# Mutating a minibinder against a bacterial rhodanese-like protein

The target is a bacterial rhodanese-like domain-containing protein.

Target sequence: MNFVKNLTLSQVNSMIETLIQEMNLDQVYQAFQTPPENTVFLDIRRPEEWAEGVIPGAETIRLNNLNQVLEKLDKSKTYIVICRSGFRSEIACQEMAEAGFKNLFNFADGMLAWYEKGYPTAQVNT

Starting minibinder: MSDEEYVKKVLKEKYGVEVTEKDRFFVRLLVKAKRKYPGLPLEFPFKVAVVLIRKVEEGKISLLEAERKLAELFDINNLDKIREWLESQ

Modelled complex:
Amino acid sequence: MNFVKNLTLSQVNSMIETLIQEMNLDQVYQAFQTPPENTVFLDIRRPEEWAEGVIPGAETIRLNNLNQVLEKLDKSKTYIVICRSGFRSEIACQEMAEAGFKNLFNFADGMLAWYEKGYPTAQVNT
Amino acid sequence: MSDEEYVKKVLKEKYGVEVTEKDRFFVRLLVKAKRKYPGLPLEFPFKVAVVLIRKVEEGKISLLEAERKLAELFDINNLDKIREWLESQ
């Protein structure tokens, strides 16, 4: 008889940490210029923040709605998760990893760095 | 001393908060804030984290709600908005 293996909270947290990688501004900009196959830029900021511009081609799902739609997202894709300065996107990555997403990147420098560099932005169309 | 050890020490010694593994995200975000904004006074980030940890302990909000709020306030990085939030608690 095999025992059911129960992970401790510490073990679960460590596993989640290995699923989430950090990307700096240069890395995200390189991915924007030459998008890797099967990769989604996901902006999890509030709608009023999207109005100031998003990375062109980004999908937009505010953090508060993310858990409600996780089952509808393609978990086989790679997600570069974006917020203002890398704090909200880190919790978003954690929530996605807990939901079975395996290829997660946190944009650590966030849209603040993107705007400061003057990189391209797009308006969110409704 | 590591940034993690520093954060845990401040939480315990200054604010009377003995963190456990459930608080790992709060510690991680405080370390991130310390590294990302080295010239910024950390008093307000610590106070935000302490308020949220205590609310979770008191059953007033869920752990997920607290973690999201911490991340939101740190992402805004606006001392006036953080102060307003703290005063309303």
């Amino acid at each position: 008889m095999n025992f059911v293996k129960n992970l401790t909270l510490s073990q679960v947290n460590s596993m989640i940490e290995t699923l989430i990688q950090e990307m700096n501004l240069d890395q995200v900009y390189q991915a924007f210029q030459t998008p890797p196959e099967n990769t989604v830029f996901l902006d999890i900021r509030r709608p009023e923040e999207w109005a100031e511009g998003v990375i062109p081609g980004a999908e937009t799902i505010r953090l508060n709605n993310l858990n409600q739609v996780l089952e509808k997202l393609d978990k086989s894709k790679t997600y570069i998760v974006i917020c203002r300065s890398g704090f909200r996107s880190e919790i978003a990555c954690q929530e996605m990893a807990e939901a079975g997403f395996k290829n997660l990147f946190n944009f650590a420098d966030g849209m603040l760095a993107w705007y400061e560099k003057g990189y391209p932005t797009a308006q969110v169309n409704t | 001393m590591s940034d993690e050890e520093y954060v845990k020490k401040v939480l315990k010694e200054k604010y009377g908060v003995e963190v456990t593994e459930k608080d790992r995200f709060f510690v991680r975000l405080l370390v991130k804030a310390k590294r990302k904004y080295p010239g910024l006074p950390l008093e307000f980030p610590f106070k935000v984290a302490v308020v949220l940890i205590r609310k979770v302990e008191e059953g007033k909000i869920s752990l997920l709600e607290a973690e999201r709020k911490l991340a939101e306030l740190f992402d805004i990085n606006n001392l006036d908005k953080i102060r307003e939030w703290l005063e309303s608690q």

All structures and effects described here are computational predictions, judged at the binding interface rather than measured.

Step 1. The mutation p.Leu64Gln, in binder helix 4, is predicted to strengthen binding. Leucine only rests against target Glu95, whereas glutamine keeps that contact and hydrogen bonds to both Glu95 and target Asn67. An amide seems better matched to this polar patch than a hydrocarbon. The variant becomes the baseline.

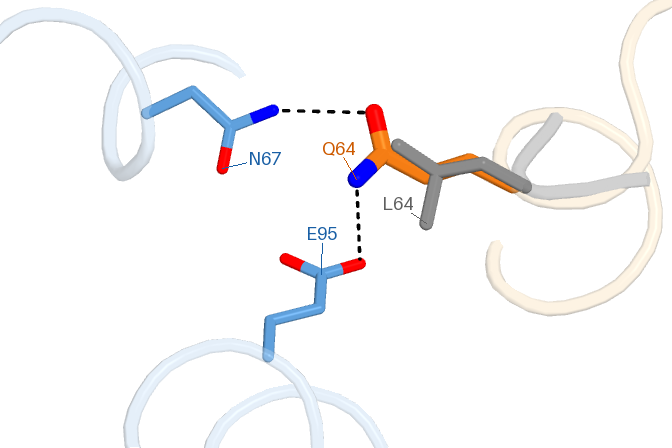
Binder p.Leu64Gln beside target Asn67 and Glu95, with the old side chain gray, the new one orange and target residues blue. Only one of the repeated predictions is pictured each time, with dashes for its possible hydrogen bonds; the text goes by what most predictions agree on, which may be fewer bonds.

Step 2. In helix 2, p.Lys36Ile is predicted to weaken binding greatly. Lysine reaches the backbone of target Ser85 and Ala108 with hydrogen bonds and lies against Ser85 and Phe87. Isoleucine, shorter and without a side-chain donor, retains only the Phe87 contact. The lost bonds probably explain the cost, and Lys36 stays.

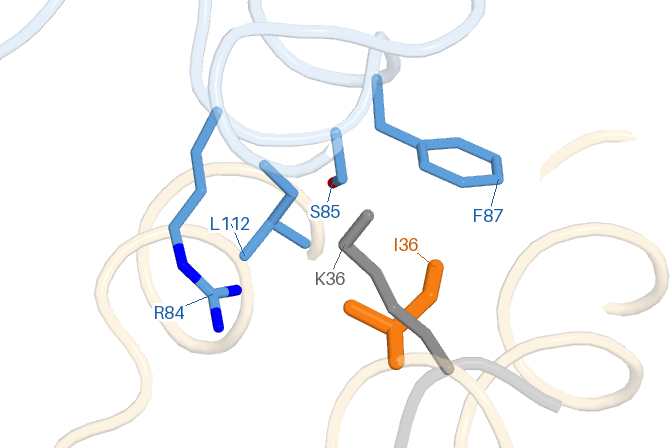
Binder p.Lys36Ile near target Arg84, Ser85, Phe87 and Leu112, with the old binder laid onto the new pose.

Step 3. With p.Ala33Gln, predicted binding is essentially unchanged. Both side chains touch target Phe87 from helix 2, and the amide finds no hydrogen-bond partner on the target. There appears to be room for a larger residue, but the baseline keeps alanine.

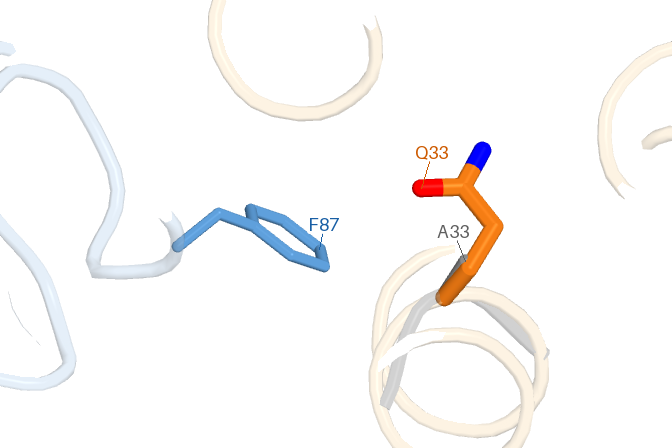
Binder p.Ala33Gln next to target Phe87.

Step 4. The mutation p.Ala71Pro is predicted to destabilize the complex severely and is discarded. Alanine sits against target Phe87 and Arg88, while the variant cannot be placed with confidence. Proline lacks a backbone NH and may distort helix 4 where it meets the target.

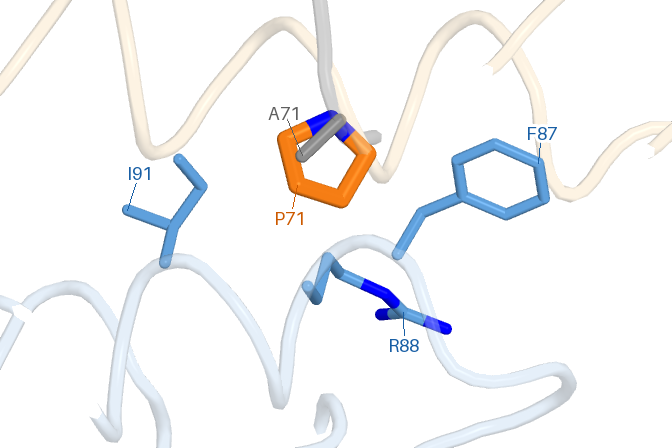
Binder p.Ala71Pro near target Phe87, Arg88 and Ile91, with the variant laid onto the earlier pose.

Step 5. Together, p.Leu29Phe/p.Glu67Ile are predicted to weaken binding sharply, and neither is kept. In the baseline, Leu29 of helix 2 contacts target Ile91, which Glu67 of helix 4 only grazes. The variant has no reliable binding arrangement. A bulky ring and a β-branched side chain might crowd this spot, but their effects cannot be separated.

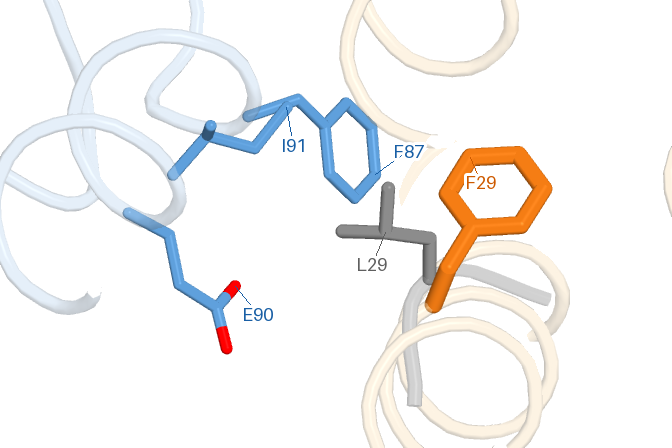
Binder p.Leu29Phe near target Phe87, Glu90 and Ile91.

Step 6. A large predicted destabilization of the complex follows p.Ala33Pro. Proline still touches target Phe87, and binder Lys32 gains a hydrogen bond to the target's Gly86 backbone. However, Lys32 loses its salt bridge to target Glu22, and binder Arg24 loses its links to target Asn13 and Glu98. Since glutamine is tolerated here, disturbance of helix 2 is a likelier cause than size. The baseline stands.

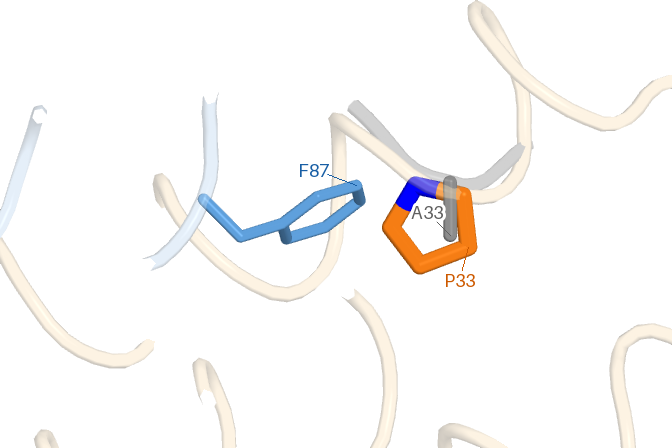
Binder p.Ala33Pro next to target Phe87.

Step 7. In helix 4, p.Phe74Glu is predicted to weaken binding drastically. The original ring lies against target Phe87, and with glutamate the position of the binder becomes uncertain. Putting a charge in place of an aromatic partner plausibly spoils this nonpolar contact, so Phe74 remains.

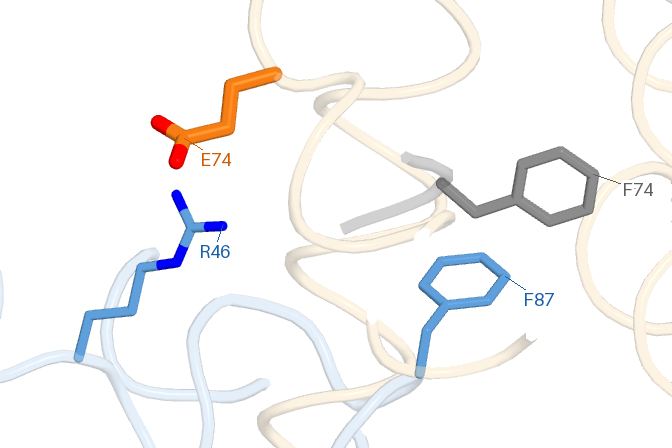
Binder p.Phe74Glu near target Arg46 and Phe87, with the variant laid onto the earlier pose.

Step 8. The mutation p.Arg24Asn is predicted to destabilize the complex markedly and is dropped. From helix 2, arginine lies along target Asn13, hydrogen bonds to it and forms a salt bridge with target Glu98. Asparagine, short and neutral, makes no lasting contact. Binder Glu21, Phe25 and Leu29 also lose contacts, suggesting that this end of the helix depends on arginine's reach, despite new hydrogen bonds from binder Lys32 and Asp75.

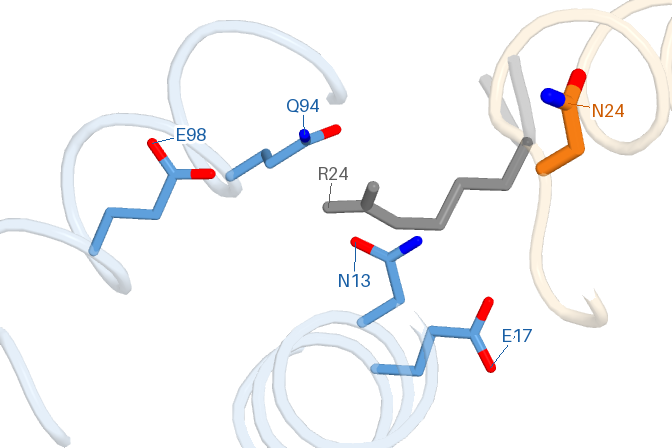
Binder p.Arg24Asn near target Asn13, Glu17, Gln94 and Glu98.

Step 9. The helix 2 pair p.Glu21Asp/p.Arg28Glu is predicted to weaken binding substantially. Asp21 still touches target Leu9 but exchanges a hydrogen bond to Asn13 for one to the Ser10 backbone. Arg28 forms salt bridges with target Glu17 and Glu90, whereas Glu28 brings a negative charge close to both. Repulsion is a likely contributor, although neither mutation is tested alone. Both are set aside.

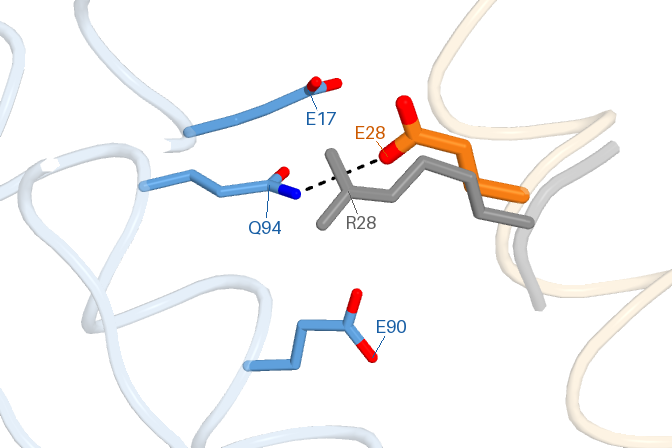
Binder p.Arg28Glu near target Glu17, Glu90 and Gln94.

Step 10. With p.Gln64Glu, the complex is predicted to be destabilized. Glutamate keeps the hydrogen bond to target Asn67 but loses the one to target Glu95, whose charge it now shares. Taken with the leucine result, this suggests that the site favors a side chain able to donate a hydrogen bond. Gln64 is retained.

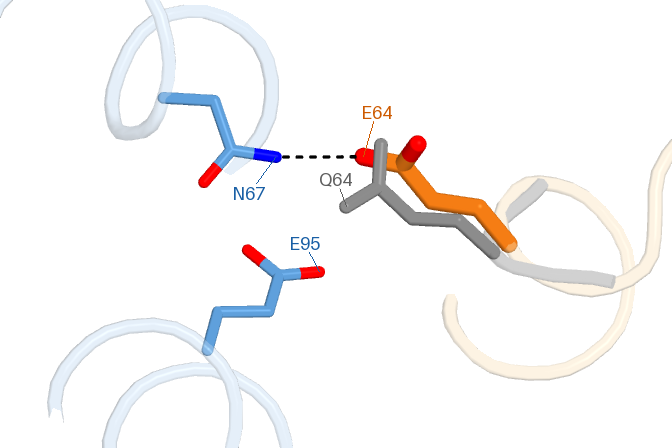
Binder p.Gln64Glu beside target Asn67 and Glu95.

Step 11. The mutation p.Arg68Lys, in helix 4, is predicted to weaken binding. Lysine preserves the salt bridge to target Glu95 and the contact with target Leu63, but not the hydrogen bond to the Leu63 backbone. Binder Gln64 also loses both its hydrogen bonds. Arginine stays, its guanidinium group apparently serving more partners than a single amine can.

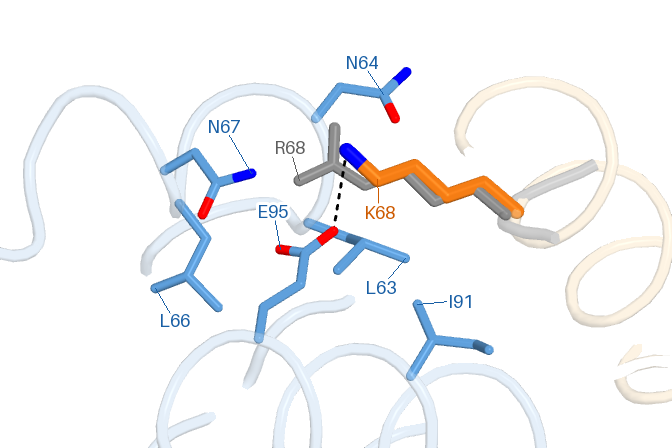
Binder p.Arg68Lys near target Leu63, Asn64, Leu66, Asn67, Ile91 and Glu95.

Step 12. At the same position, p.Arg68Gly is predicted to weaken binding much more and is not adopted. Glycine has no side chain to engage target Leu63 or Glu95, and binder Gln64 again loses contacts. The order of arginine, lysine and glycine suggests that charge and packing supply part of the benefit and the backbone hydrogen bond adds more. Glycine may also loosen the helix.

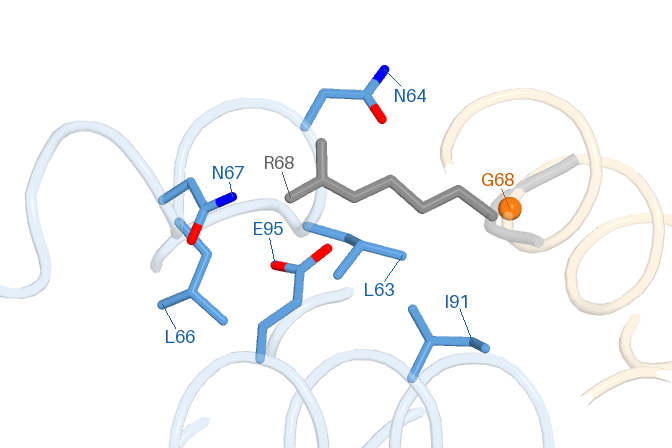
Binder p.Arg68Gly near target Leu63, Asn64, Leu66, Asn67, Ile91 and Glu95.

Step 13. The mutation p.Ile76Phe, also in helix 4, is predicted to stabilize the complex. Isoleucine contributes only a hydrogen bond from its backbone to target Arg84. Phenylalanine keeps this and settles against target Glu49, Arg84 and Arg88, while binder Asp75 rearranges its hydrogen bonds to the adjoining target loop. An aromatic face suits arginine's flat, charged end and long stem, which may explain the gain. This becomes the baseline.

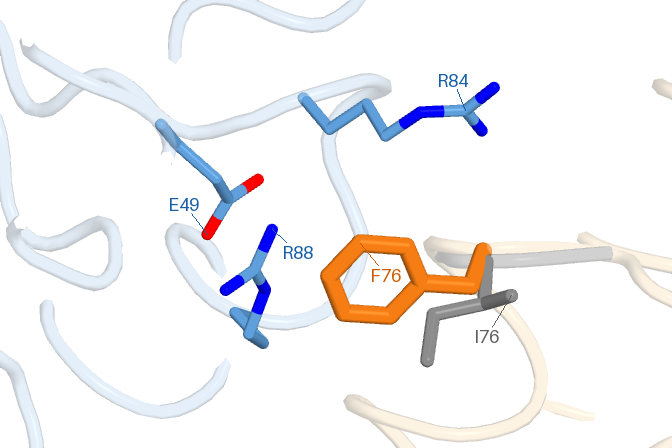
Binder p.Ile76Phe beside target Glu49, Arg84 and Arg88.

Step 14. Combining p.Lys22Tyr/p.Lys32Tyr in helix 2 is predicted to destabilize the complex severely. Binder Lys22 has no persistent target contact, whereas Lys32 forms salt bridges with target Glu22 and Glu90 and lies against Phe87. No dependable arrangement emerges for the variant, and the baseline is unchanged.

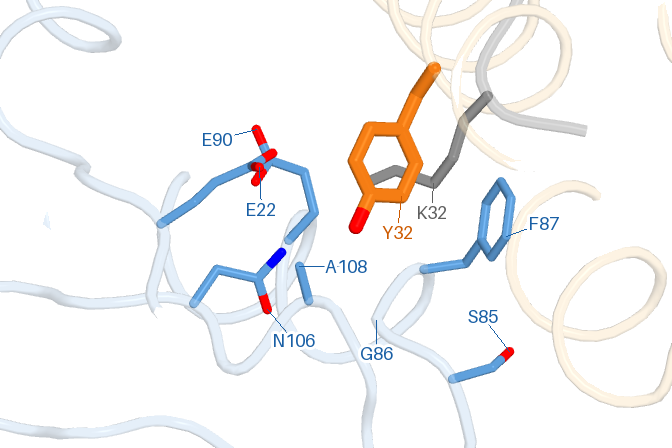
Binder p.Lys32Tyr, from the double variant, near target Glu22, Ser85, Gly86, Phe87, Glu90, Asn106 and Ala108.

Step 15. Alone, p.Lys32Tyr is also predicted to weaken binding greatly, again leaving the binder's placement in doubt. This mutation is therefore enough to account for the previous loss. A bulky, neutral ring cannot bridge the two target glutamates and may not fit beside them. Lys32 is kept.

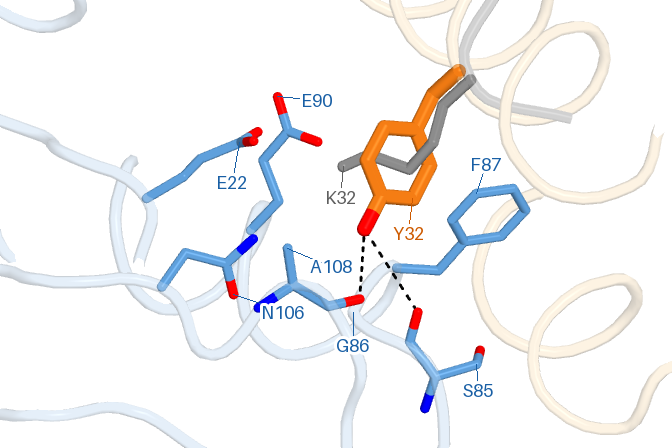
Binder p.Lys32Tyr near target Glu22, Ser85, Gly86, Phe87, Glu90, Asn106 and Ala108.

Step 16. The pair p.Ala33Ile/p.Glu67Leu is predicted to strengthen binding and becomes the baseline. Ile33 offers target Phe87 more nonpolar surface than alanine, and Leu67 packs against target Ile91, which glutamate hardly reaches. Binder Arg24 shifts its hydrogen bonding from target Asn13 to Ser10 and Ser14, and binder Phe25 moves from Ile91 toward Asn13. Better hydrophobic packing is a reasonable inference, but neither mutation can claim the gain alone. Step 5 cautions that adding nonpolar bulk near Ile91 does not always help.

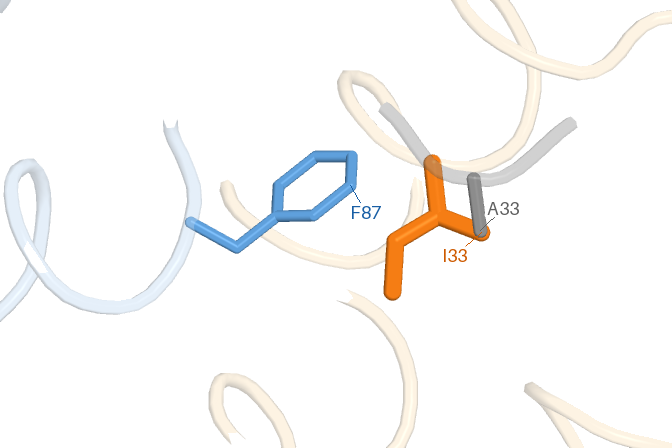
Binder p.Ala33Ile next to target Phe87.

Step 17. In helix 4, p.Glu72Asp leaves the predicted stability of the complex about the same. Both acids form a salt bridge with target Arg46 and touch Arg88. Aspartate adds a salt bridge to Arg88, so the contacts do not explain the absence of a gain. The baseline keeps glutamate.

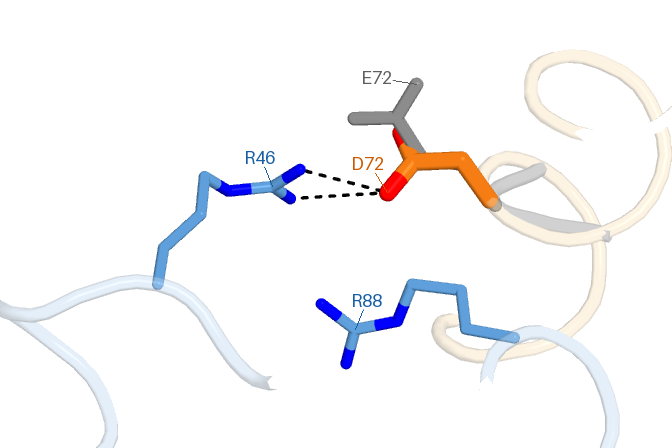
Binder p.Glu72Asp beside target Arg46 and Arg88.

Step 18. The mutation p.Arg28Tyr is predicted to weaken binding. Tyrosine rests against target Glu90 but gives up the salt bridges to Glu17 and Glu90, and binder Glu21 and Arg24 lose hydrogen bonds. As step 9 also suggests, this acidic patch seems to prefer a positive charge. Arg28 remains.

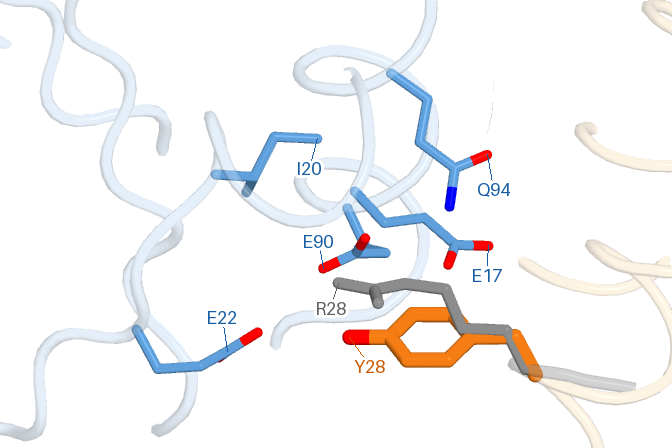
Binder p.Arg28Tyr near target Glu17, Ile20, Glu22, Glu90 and Gln94.

The best design is the baseline from step 16, carrying p.Ala33Ile/p.Leu64Gln/p.Glu67Leu/p.Ile76Phe. Its interface is modelled with confidence, and it is predicted to bind far more strongly than the starting design.

Final sequence: MSDEEYVKKVLKEKYGVEVTEKDRFFVRLLVKIKRKYPGLPLEFPFKVAVVLIRKVEEGKISLQEALRKLAELFDFNNLDKIREWLESQ

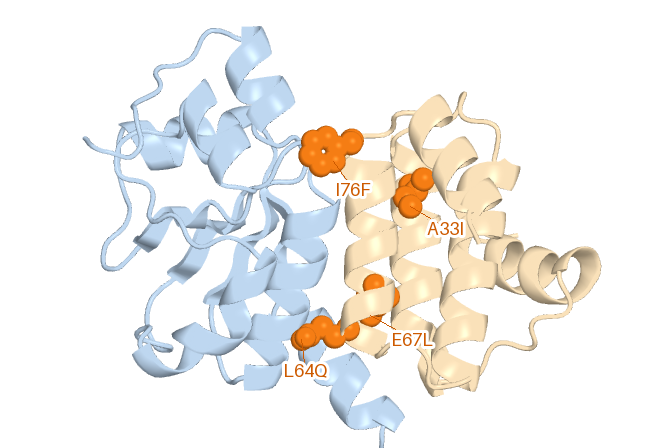
The final complex, with the target pale blue, the binder pale orange and side chains that differ from the start as orange spheres.

Against this target, the predictions favor a nonpolar center surrounded by matched polar groups. Binder Phe74, Ala71 and Leu29, with the jointly introduced Ile33 and Leu67, cover target Phe87 and Ile91, while aromatic Phe76 lies against target Arg84 and Arg88. The target's glutamates call for long, positive side chains at binder positions 24, 28, 32 and 68, with arginine preferred to lysine at 68. Hydrogen-bond donors suit binder position 36, where lysine reaches the target backbone, and position 64, where glutamine meets target Asn67 and Glu95. Either acid serves at 72, opposite target Arg46. Binder Asp75 bonds extensively to target residues 84 to 88, although it is never varied.

The predictions disfavor prolines in the contacting helices, acids facing target glutamates or replacing Phe74, and short or aromatic substitutes for the basic residues that reach across the interface.